Design review of a minibinder against a putative rubrerythrin

Target, a putative rubrerythrin from Oscillospiraceae (possibly one domain of it): MEFANSKTKENLMRAYAGETQARTRYNFAQEKLKQQHYAVSELFRFTADQEKEHAEVFYNHLKEFSGQQVKVCADYPVDLSTDACELLKLAVQHETNEAEDLYPEFARTAREEGFADIARDFENISKIENTHGRRFESFANLMREGRLYKSDKSEVWVCLNCGFIVESDSAPENCPVCGADQGYYIRLCMAEWGARGGCQ

Starting binder, 74 residues: SVEELQEEALAIMKAKREELKAQGLSDVEIAEESFKYAAEMLQNSPNGDREVRGVALSIAFEQYRLREEARAAQ

Predicted starting complex, target first:
């Protein structure tokens, strides 16, 4: 009942710490991948920006403890790799755990303790983490299958460096306009994370 | 804002489609030309402005979807 003695207070700090670490892990992935898989690196950057926003939502609930310290003890992943497919698969694993297990449990605890607004935030952010997982999984599956830059049918490909669009069964080895390497190409329909950040 | 950019882009596309209709183009021809126009807008968008580029990508994707619908209805 009282927030200062609640499990929800601890869970908020755990979630804040997890979100800020995920942001940083995804920024590391961005830096490691931008030279060879620029489009995948931008997926990580976009997702990292959203994790920062989630962290702020959770942190703001701790406003009454400003100037104090809140103890947290939890497990956090180590995702050190330079392989794009491995980094994508690890991201899927973490996002799925947050979406299906961790945040739903935190939401349940918050409701039982009487913190409906906090529970709603955990529920809503859990749904967002599910979208992160699905998007990472789509890229992981395509990369594992050798289809990130090649398709069985004609696709619309966009260069994320200059915006040039081609319709082909494969992304160009180099963009014919700006010279950017194949890693800058993505299916137009999969570039929607930036486009759908606008209005509906 | 992103909302303002989206509204401007949608108004531009609406005007372009009306212009093409006034030229007597069929529905599929309008969809084809509209997608080409949206792709050109994306290519001309500033590379370093993620909000502008994101809106341009959204418009290009929507016009691609409309083109595919028009082709299927033909």
């Amino acid at each position: 009942m009282e927030f200062a003695n609640s499990k929800t207070k601890e869970n908020l700090m755990r979630a804040y710490a997890g979100e800020t670490q995920a942001r940083t892990r995804y920024n590391f992935a961005q830096e490691k991948l931008k030279q060879q898989h620029y489009a995948v690196s931008e997926l990580f950057r976009f997702t990292a920006d959203q994790e920062k926003e989630h962290a702020e939502v959770f942190y703001n609930h701790l406003k009454e403890f400003s100037g104090q310290q809140v103890k947290v003890c939890a497990d956090y992943p180590v995702d050190l790799s330079t392989d794009a497919c491995e980094l994508l698969k690890l991201a899927v694993q973490h996002e799925t755990n947050e979406a299906e297990d961790l945040y739903p449990e935190f939401a349940r605890t918050a409701r039982e303790e009487g913190f409906a607004d906090i529970a709603r935030d955990f529920e809503n952010i859990s749904k967002i983490e599910n979208t992160h997982g699905r998007r990472f999984e789509s890229f992981a599956n395509l990369m594992r299958e050798g289809r990130l830059y090649k398709s069985d049918k004609s696709e619309v490909w966009v260069c994320l460096n200059c915006g040039f669009i081609v319709e082909s069964d494969s992304a160009p080895e180099n963009c014919p306009v700006c010279g950017a390497d194949q890693g800058y190409y993505i299916r137009l329909c999969m570039a929607e994370w930036g486009a759908r950040g606008g209005c509906q | 804002s992103v909302e303002e950019l989206q509204e401007e882009a949608l108004a531009i596309m609406k005007a372009k489609r009306e212009e093409l209709k006034a030229q007597g183009l069929s529905d599929v021809e309008i969809a084809e030309e509209s997608f080409k126009y949206a792709a050109e807008m994306l290519q001309n968008s500033p590379n370093g402005d993620r909000e502008v580029r994101g809106v341009a990508l959204s418009i290009a994707f929507e016009q691609y979807r409309l083109r595919e619908e028009a082709r299927a209805a033909q």

The site comprised the target's strands from V156 to E167, their connecting loop at L160 to C162, and a short helix carrying L188, C189 and A191. The binder lay against this largely nonpolar surface with its second and third helices. All structures here were computed, and every change in binding reflects a prediction of interface quality rather than a measurement.

The first mutant combined Q to E at position 6, S to A at 34, R to H at 53 and F to I at 61. Binder F61 had rested on target L188 and C189, while Q6 and R53 only grazed the target and S34 had no consistent contact. Predicted affinity decreased relative to the start. No reliable binding mode emerged, leaving the responsible substitution unknown.

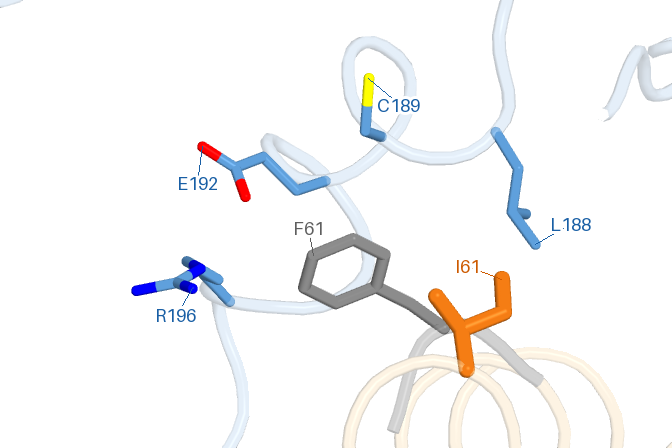
F to I at position 61, overlaid on the earlier pose near target L188 and C189, with the old side chain gray, the new one orange and target residues blue. The close-ups each come from a single predicted structure, whose polar contacts are dashed; the discussion ignores those that don't recur across predictions.

Next came R to W at position 53 and S to K at 58, where the old residues had brushed the target's L160 to C162 loop and A195, respectively. The calculation disfavored the pair and could not place the binder with confidence. Either larger side chain may have been hard to accommodate.

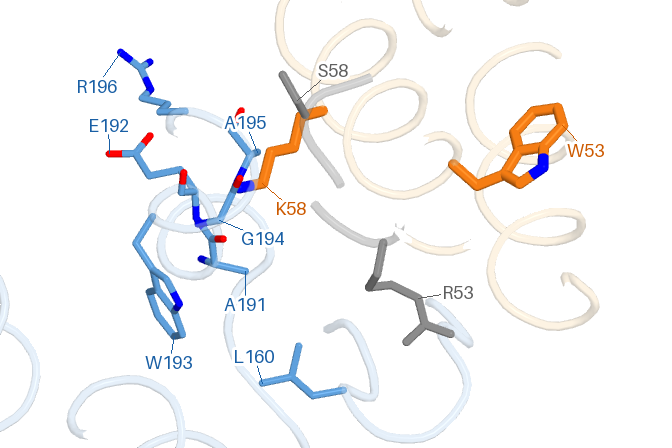
R53W and S58K overlaid on the earlier pose, near target L160 and A191 to R196.

Another mutant carried Q to E at position 43, N to S at 47 and R to W at 50. Q43 had contacted target F164, N47 had hydrogen-bonded to the backbone of target N161, and R50 had paired with target E42 while lying against the like-charged R45. Predicted affinity fell, and the pose became uncertain. Giving up those polar interactions together was a plausible cause.

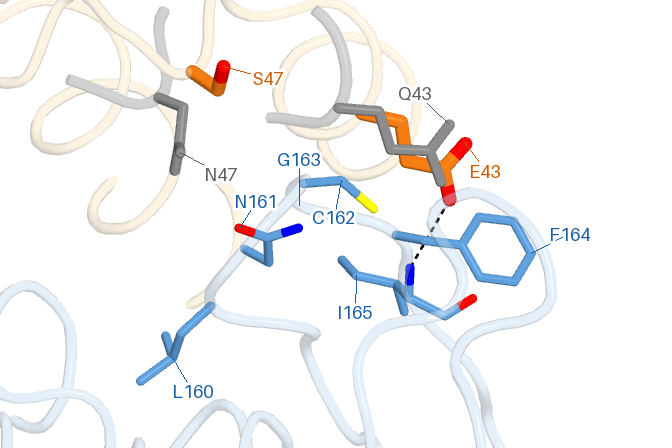
Q43E and N47S beside target L160 to I165.

Q to H at position 43 was then tried with R to K at 53 and F to V at 61, replacing residues at target F164, the loop and the L188/C189 patch, respectively. This mutant was favored by the calculation and became the best design so far. H43 contacted target V177, and K53 hydrogen-bonded to the backbone of target C162. V61 stayed on target L188, where binder Y64 gained a contact and A60 lost one. The smaller valine may have let the helix settle differently, although no substitution could be credited alone.

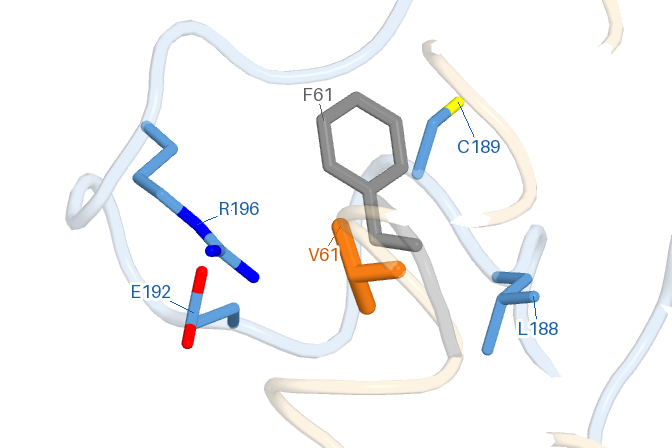
F61V beside target L188, C189, E192 and R196.

On that background, S to V at position 58, V to L at 61 and R to K at 67 were combined. S58 had skimmed target E192 and R196, V61 had covered target L188, and R67 had formed a salt bridge with target E167. Predicted affinity dropped sharply, with no dependable pose. Leucine may have crowded the interface, or the shorter lysine may have paired less well.

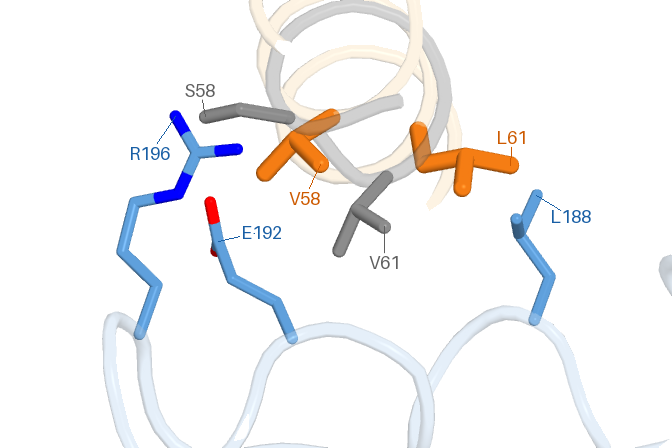
V61L and S58V overlaid on the earlier pose, near target L188, E192 and R196.

The following mutant made H to Q at position 43, which had touched target V177, and P to S at 46, which had no stable contact. It was strongly disfavored by the calculation, and its placement was unresolved. Losing the histidine ring could have mattered, as could losing proline's constraint on the backbone.

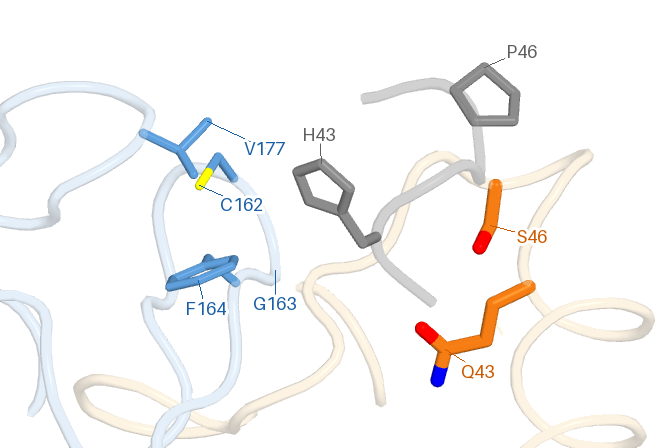
H43Q and P46S overlaid on the earlier pose, near target C162, F164 and V177.

H to Q at position 43 appeared again, with V to R at 61, Y to V at 64 and R to K at 71. The old residues had met target V177, L188, the V156/L188 surface and E167, respectively. A large decrease in predicted affinity followed, without a credible complex. Placing a charge against target L188 while removing the neighboring aromatic ring probably suited that nonpolar patch poorly.

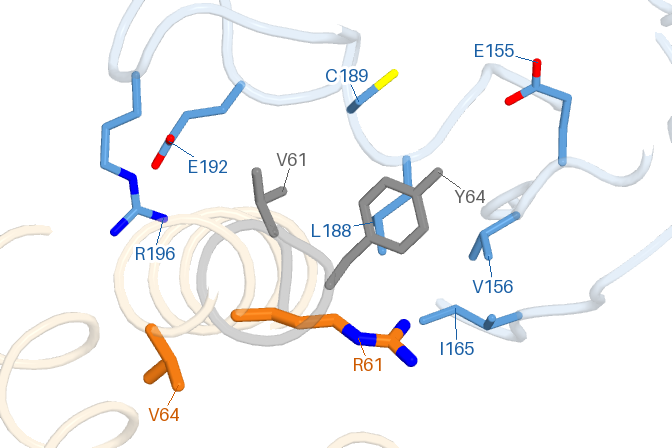
V61R and Y64V overlaid on the earlier pose, near target V156, L188 and C189.

A to V at position 39 was grouped with L to W at 57 and Y to F at 64. A39 had lightly touched target I165, L57 had sat on target A191, and Y64 had spanned target V156 and L188. The calculation strongly disfavored them and found no convincing arrangement. Added bulk at 39 or 57 may have held the helices away, though the lost tyrosine hydroxyl could also have contributed.

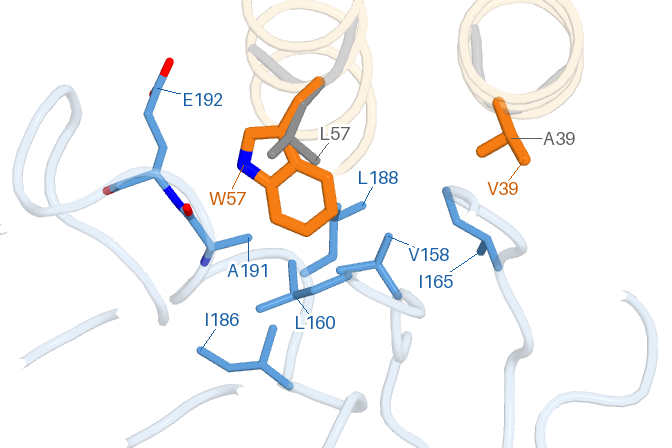
L57W and A39V overlaid on the earlier pose, near target I165, L188 and A191.

The next substitutions were A to E at position 39, L to M at 42 and R to I at 50. A39 had bordered target I165, L42 had lain on target G163 and I165, and R50 had been close to target R45. Predicted affinity decreased greatly, and the docking was unreliable. Any relief from charge repulsion at 50 may have been outweighed by putting a carboxylate beside an isoleucine.

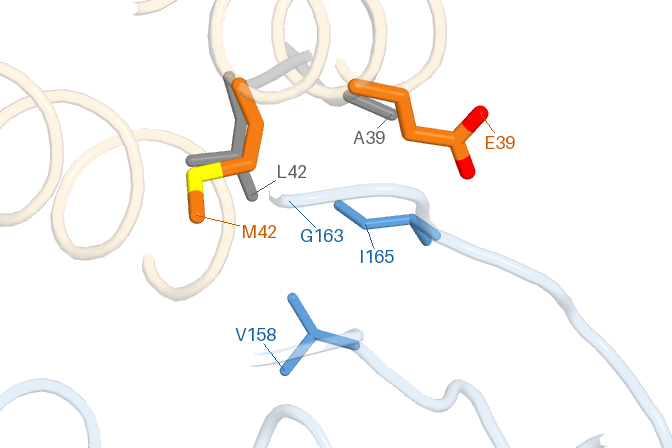
L42M and A39E beside target V158, G163 and I165.

One mutant brought together H to L at position 43, P to W at 46, L to M at 57 and E to Y at 62. H43 had touched target V177, L57 target A191, and E62 had formed a salt bridge with target R196, while P46 had no regular partner. Predicted affinity increased greatly, making this the best design so far.

The pose shifted. W46 lay along target L160 through G163 and hydrogen-bonded to the backbone of N161, and L43 settled on target C162 and F164. M57 retained target A191, Y62 had no lasting contact, and binder R50 was no longer near target R45. Tryptophan offers both a broad ring and a hydrogen-bond donor, so its fit to the loop was an attractive explanation, but it was never tested alone.

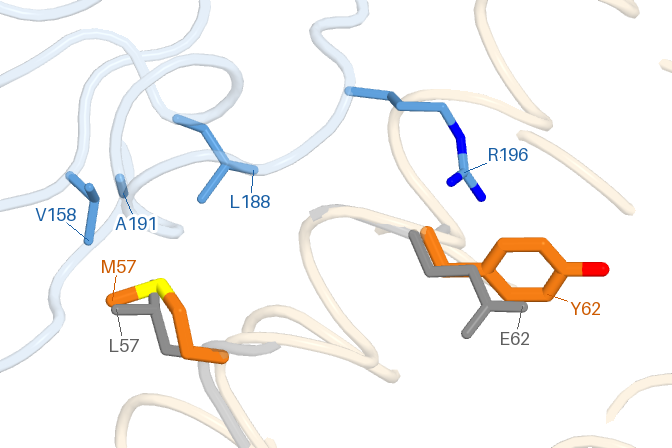
L57M and E62Y near target V158, L188, A191 and R196.

From this design came S to K at position 58 and Y to H at 64. S58 had hydrogen-bonded to target E192, and Y64 had covered target V156, L188 and C189. The mutant was disfavored by the calculation. K58 found no consistent partner despite the nearby glutamate, and H64 kept only target V156. Binder F35 gained target I165, but this apparently did not make up for the lost hydrogen bond and aromatic coverage.

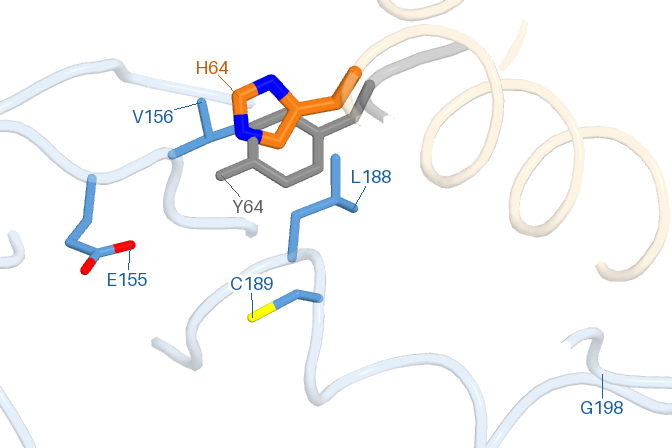
Y64H beside target V156, L188 and C189.

L to E at position 42, L to R at 43 and S to Y at 58 followed. The leucines had contacted target I165 and the C162/F164 surface, and the serine had bonded to target E192. Predicted affinity fell steeply, and no pose could be trusted. Burying charged groups in place of the leucines was likely costly.

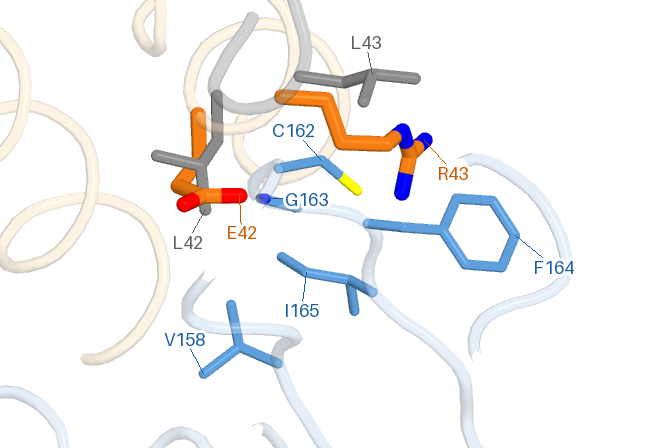
L42E and L43R beside target C162, F164 and I165.

L to S at position 43 was paired with R to Y at 71, replacing the residue on target C162 and F164 and a salt-bridge partner of target E167. The calculation went strongly against this mutant, whose binding mode remained undefined. Serine would cover little of that surface, and tyrosine could not supply the positive charge.

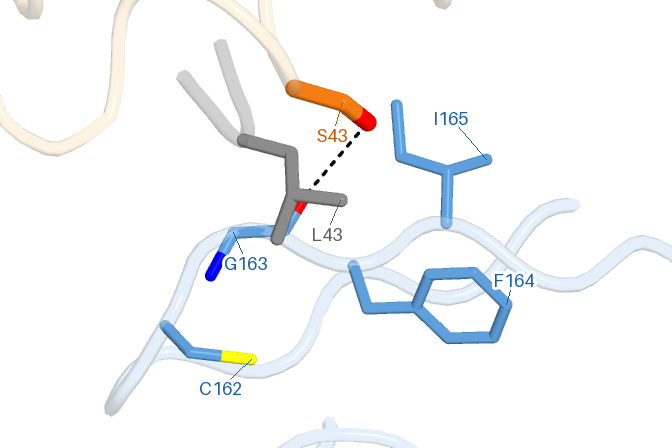
L43S beside target C162 to I165.

Then S to A at position 34, which had no persistent contact, accompanied L to H at 43, which had rested on target C162 and F164. Predicted affinity increased, and the mutant became the best design so far. H43 lay across target C162, G163 and F164 and added a hydrogen bond to the C162 backbone. A flat ring with a polar nitrogen seemed well suited to this exposed backbone. A34 remained out of steady contact, though it may have helped by stabilizing its helix.

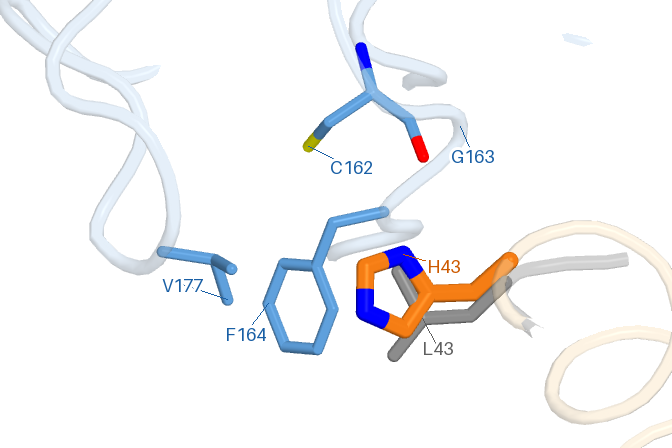
L43H near target C162, G163, F164 and V177.

L to I at position 42 and V to I at 61 altered the residues on target I165 and L188. Predicted affinity decreased markedly. I42 added target G163 and I61 added target C189, but binder H43 lost target F164, Y64 lost target L188, and R71 lost its salt bridge to target E167. Small changes in shape had apparently bought local contacts at the expense of the wider fit.

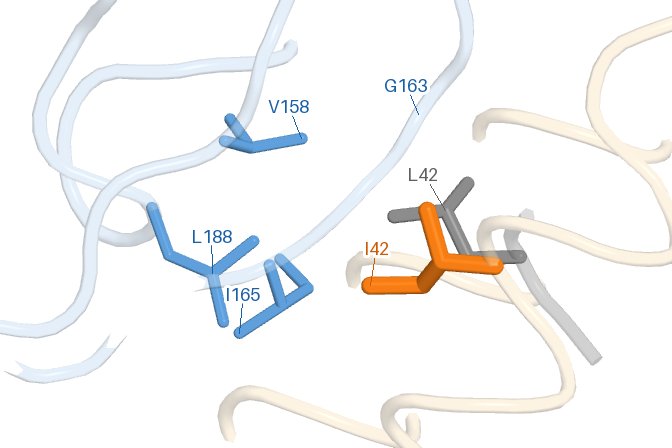
L42I beside target V158, G163, I165 and L188.

A further mutant held F to L at position 35, L to V at 42, A to I at 60 and R to K at 71. F35 had covered target V156 and L188, L42 had met I165, A60 had just reached L188, and R71 had paired with E167. It was heavily disfavored by the calculation and had no well-defined pose. Shrinking F35 and L42 while enlarging A60 may have spoiled the match between the surfaces.

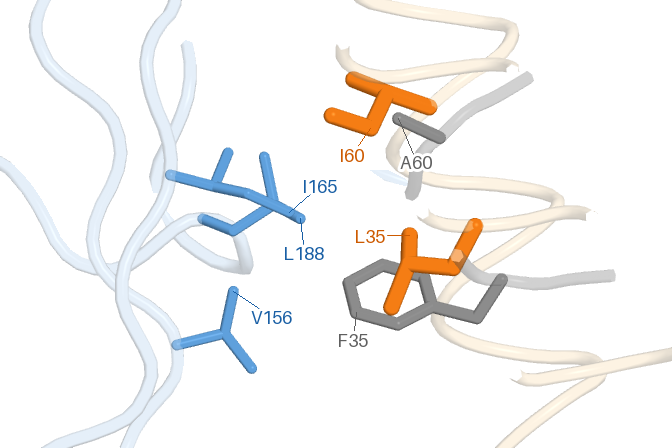
F35L and A60I beside target V156, I165 and L188.

M to Y at position 57 was combined with A to E at 60, V to G at 61 and Y to A at 64. M57 had contacted target A191, while the others had surrounded target L188, with Y64 also reaching V156. Predicted affinity showed a large decrease, and the binder could not be positioned reliably. The substitutions stripped nonpolar cover from target L188 and put a charge nearby, and glycine probably weakened the helix.

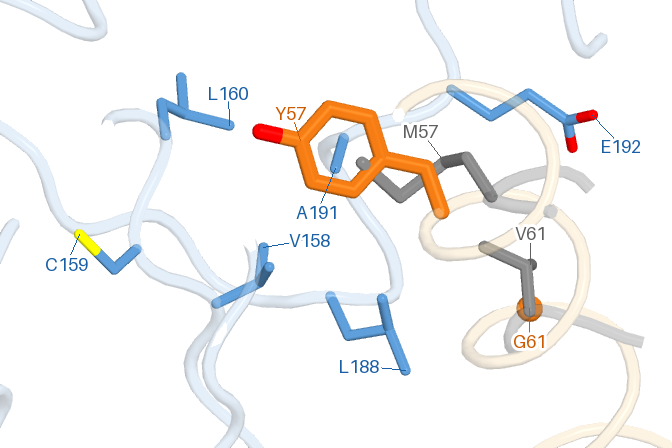
M57Y and V61G overlaid on the earlier pose, near target V158, L188 and A191.

The best design overall was the mutant that introduced A34 and restored H43: SVEELQEEALAIMKAKREELKAQGLSDVEIAEEAFKYAAEMLHNSWNGDREVKGVAMSIAVYQYRLREEARAAQ

It carried S34A, Q43H, P46W, R53K, L57M, F61V and E62Y. Its modelled interface was confident, and the calculation favored it strongly over the start.

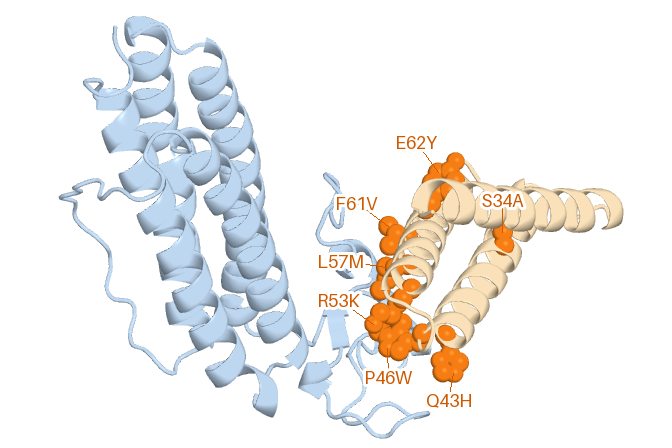
The final complex, with the target pale blue, the binder pale orange and side chains that differ from the start as orange spheres.

The predictions favored a binder that covered the target's loop and neighboring strand with rings able to hydrogen-bond to backbone: tryptophan at binder position 46 and histidine at 43, where leucine also served. On the nonpolar surface they favored aromatic F35 and Y64 over target V156 and L188, compact V61 on L188, small A39 and L42 on I165, and flexible M57 on A191. At the polar edges they favored S58 bonding to target E192, and R67 and R71 pairing with target E167.

The calculation disfavored mutants that put charges at binder positions 39, 42, 43, 60 or 61, enlarged 39, 58, 60 or the valine at 61, placed aromatic rings at 57, or replaced Y64 or the arginines facing target E167. Even conservative substitutions at 42 and 61 fared poorly together. Because every mutant changed several residues, these preferences were inferences from combinations, and the safest course they suggested was to preserve the fit around target L188 and I165 while keeping the loop covered.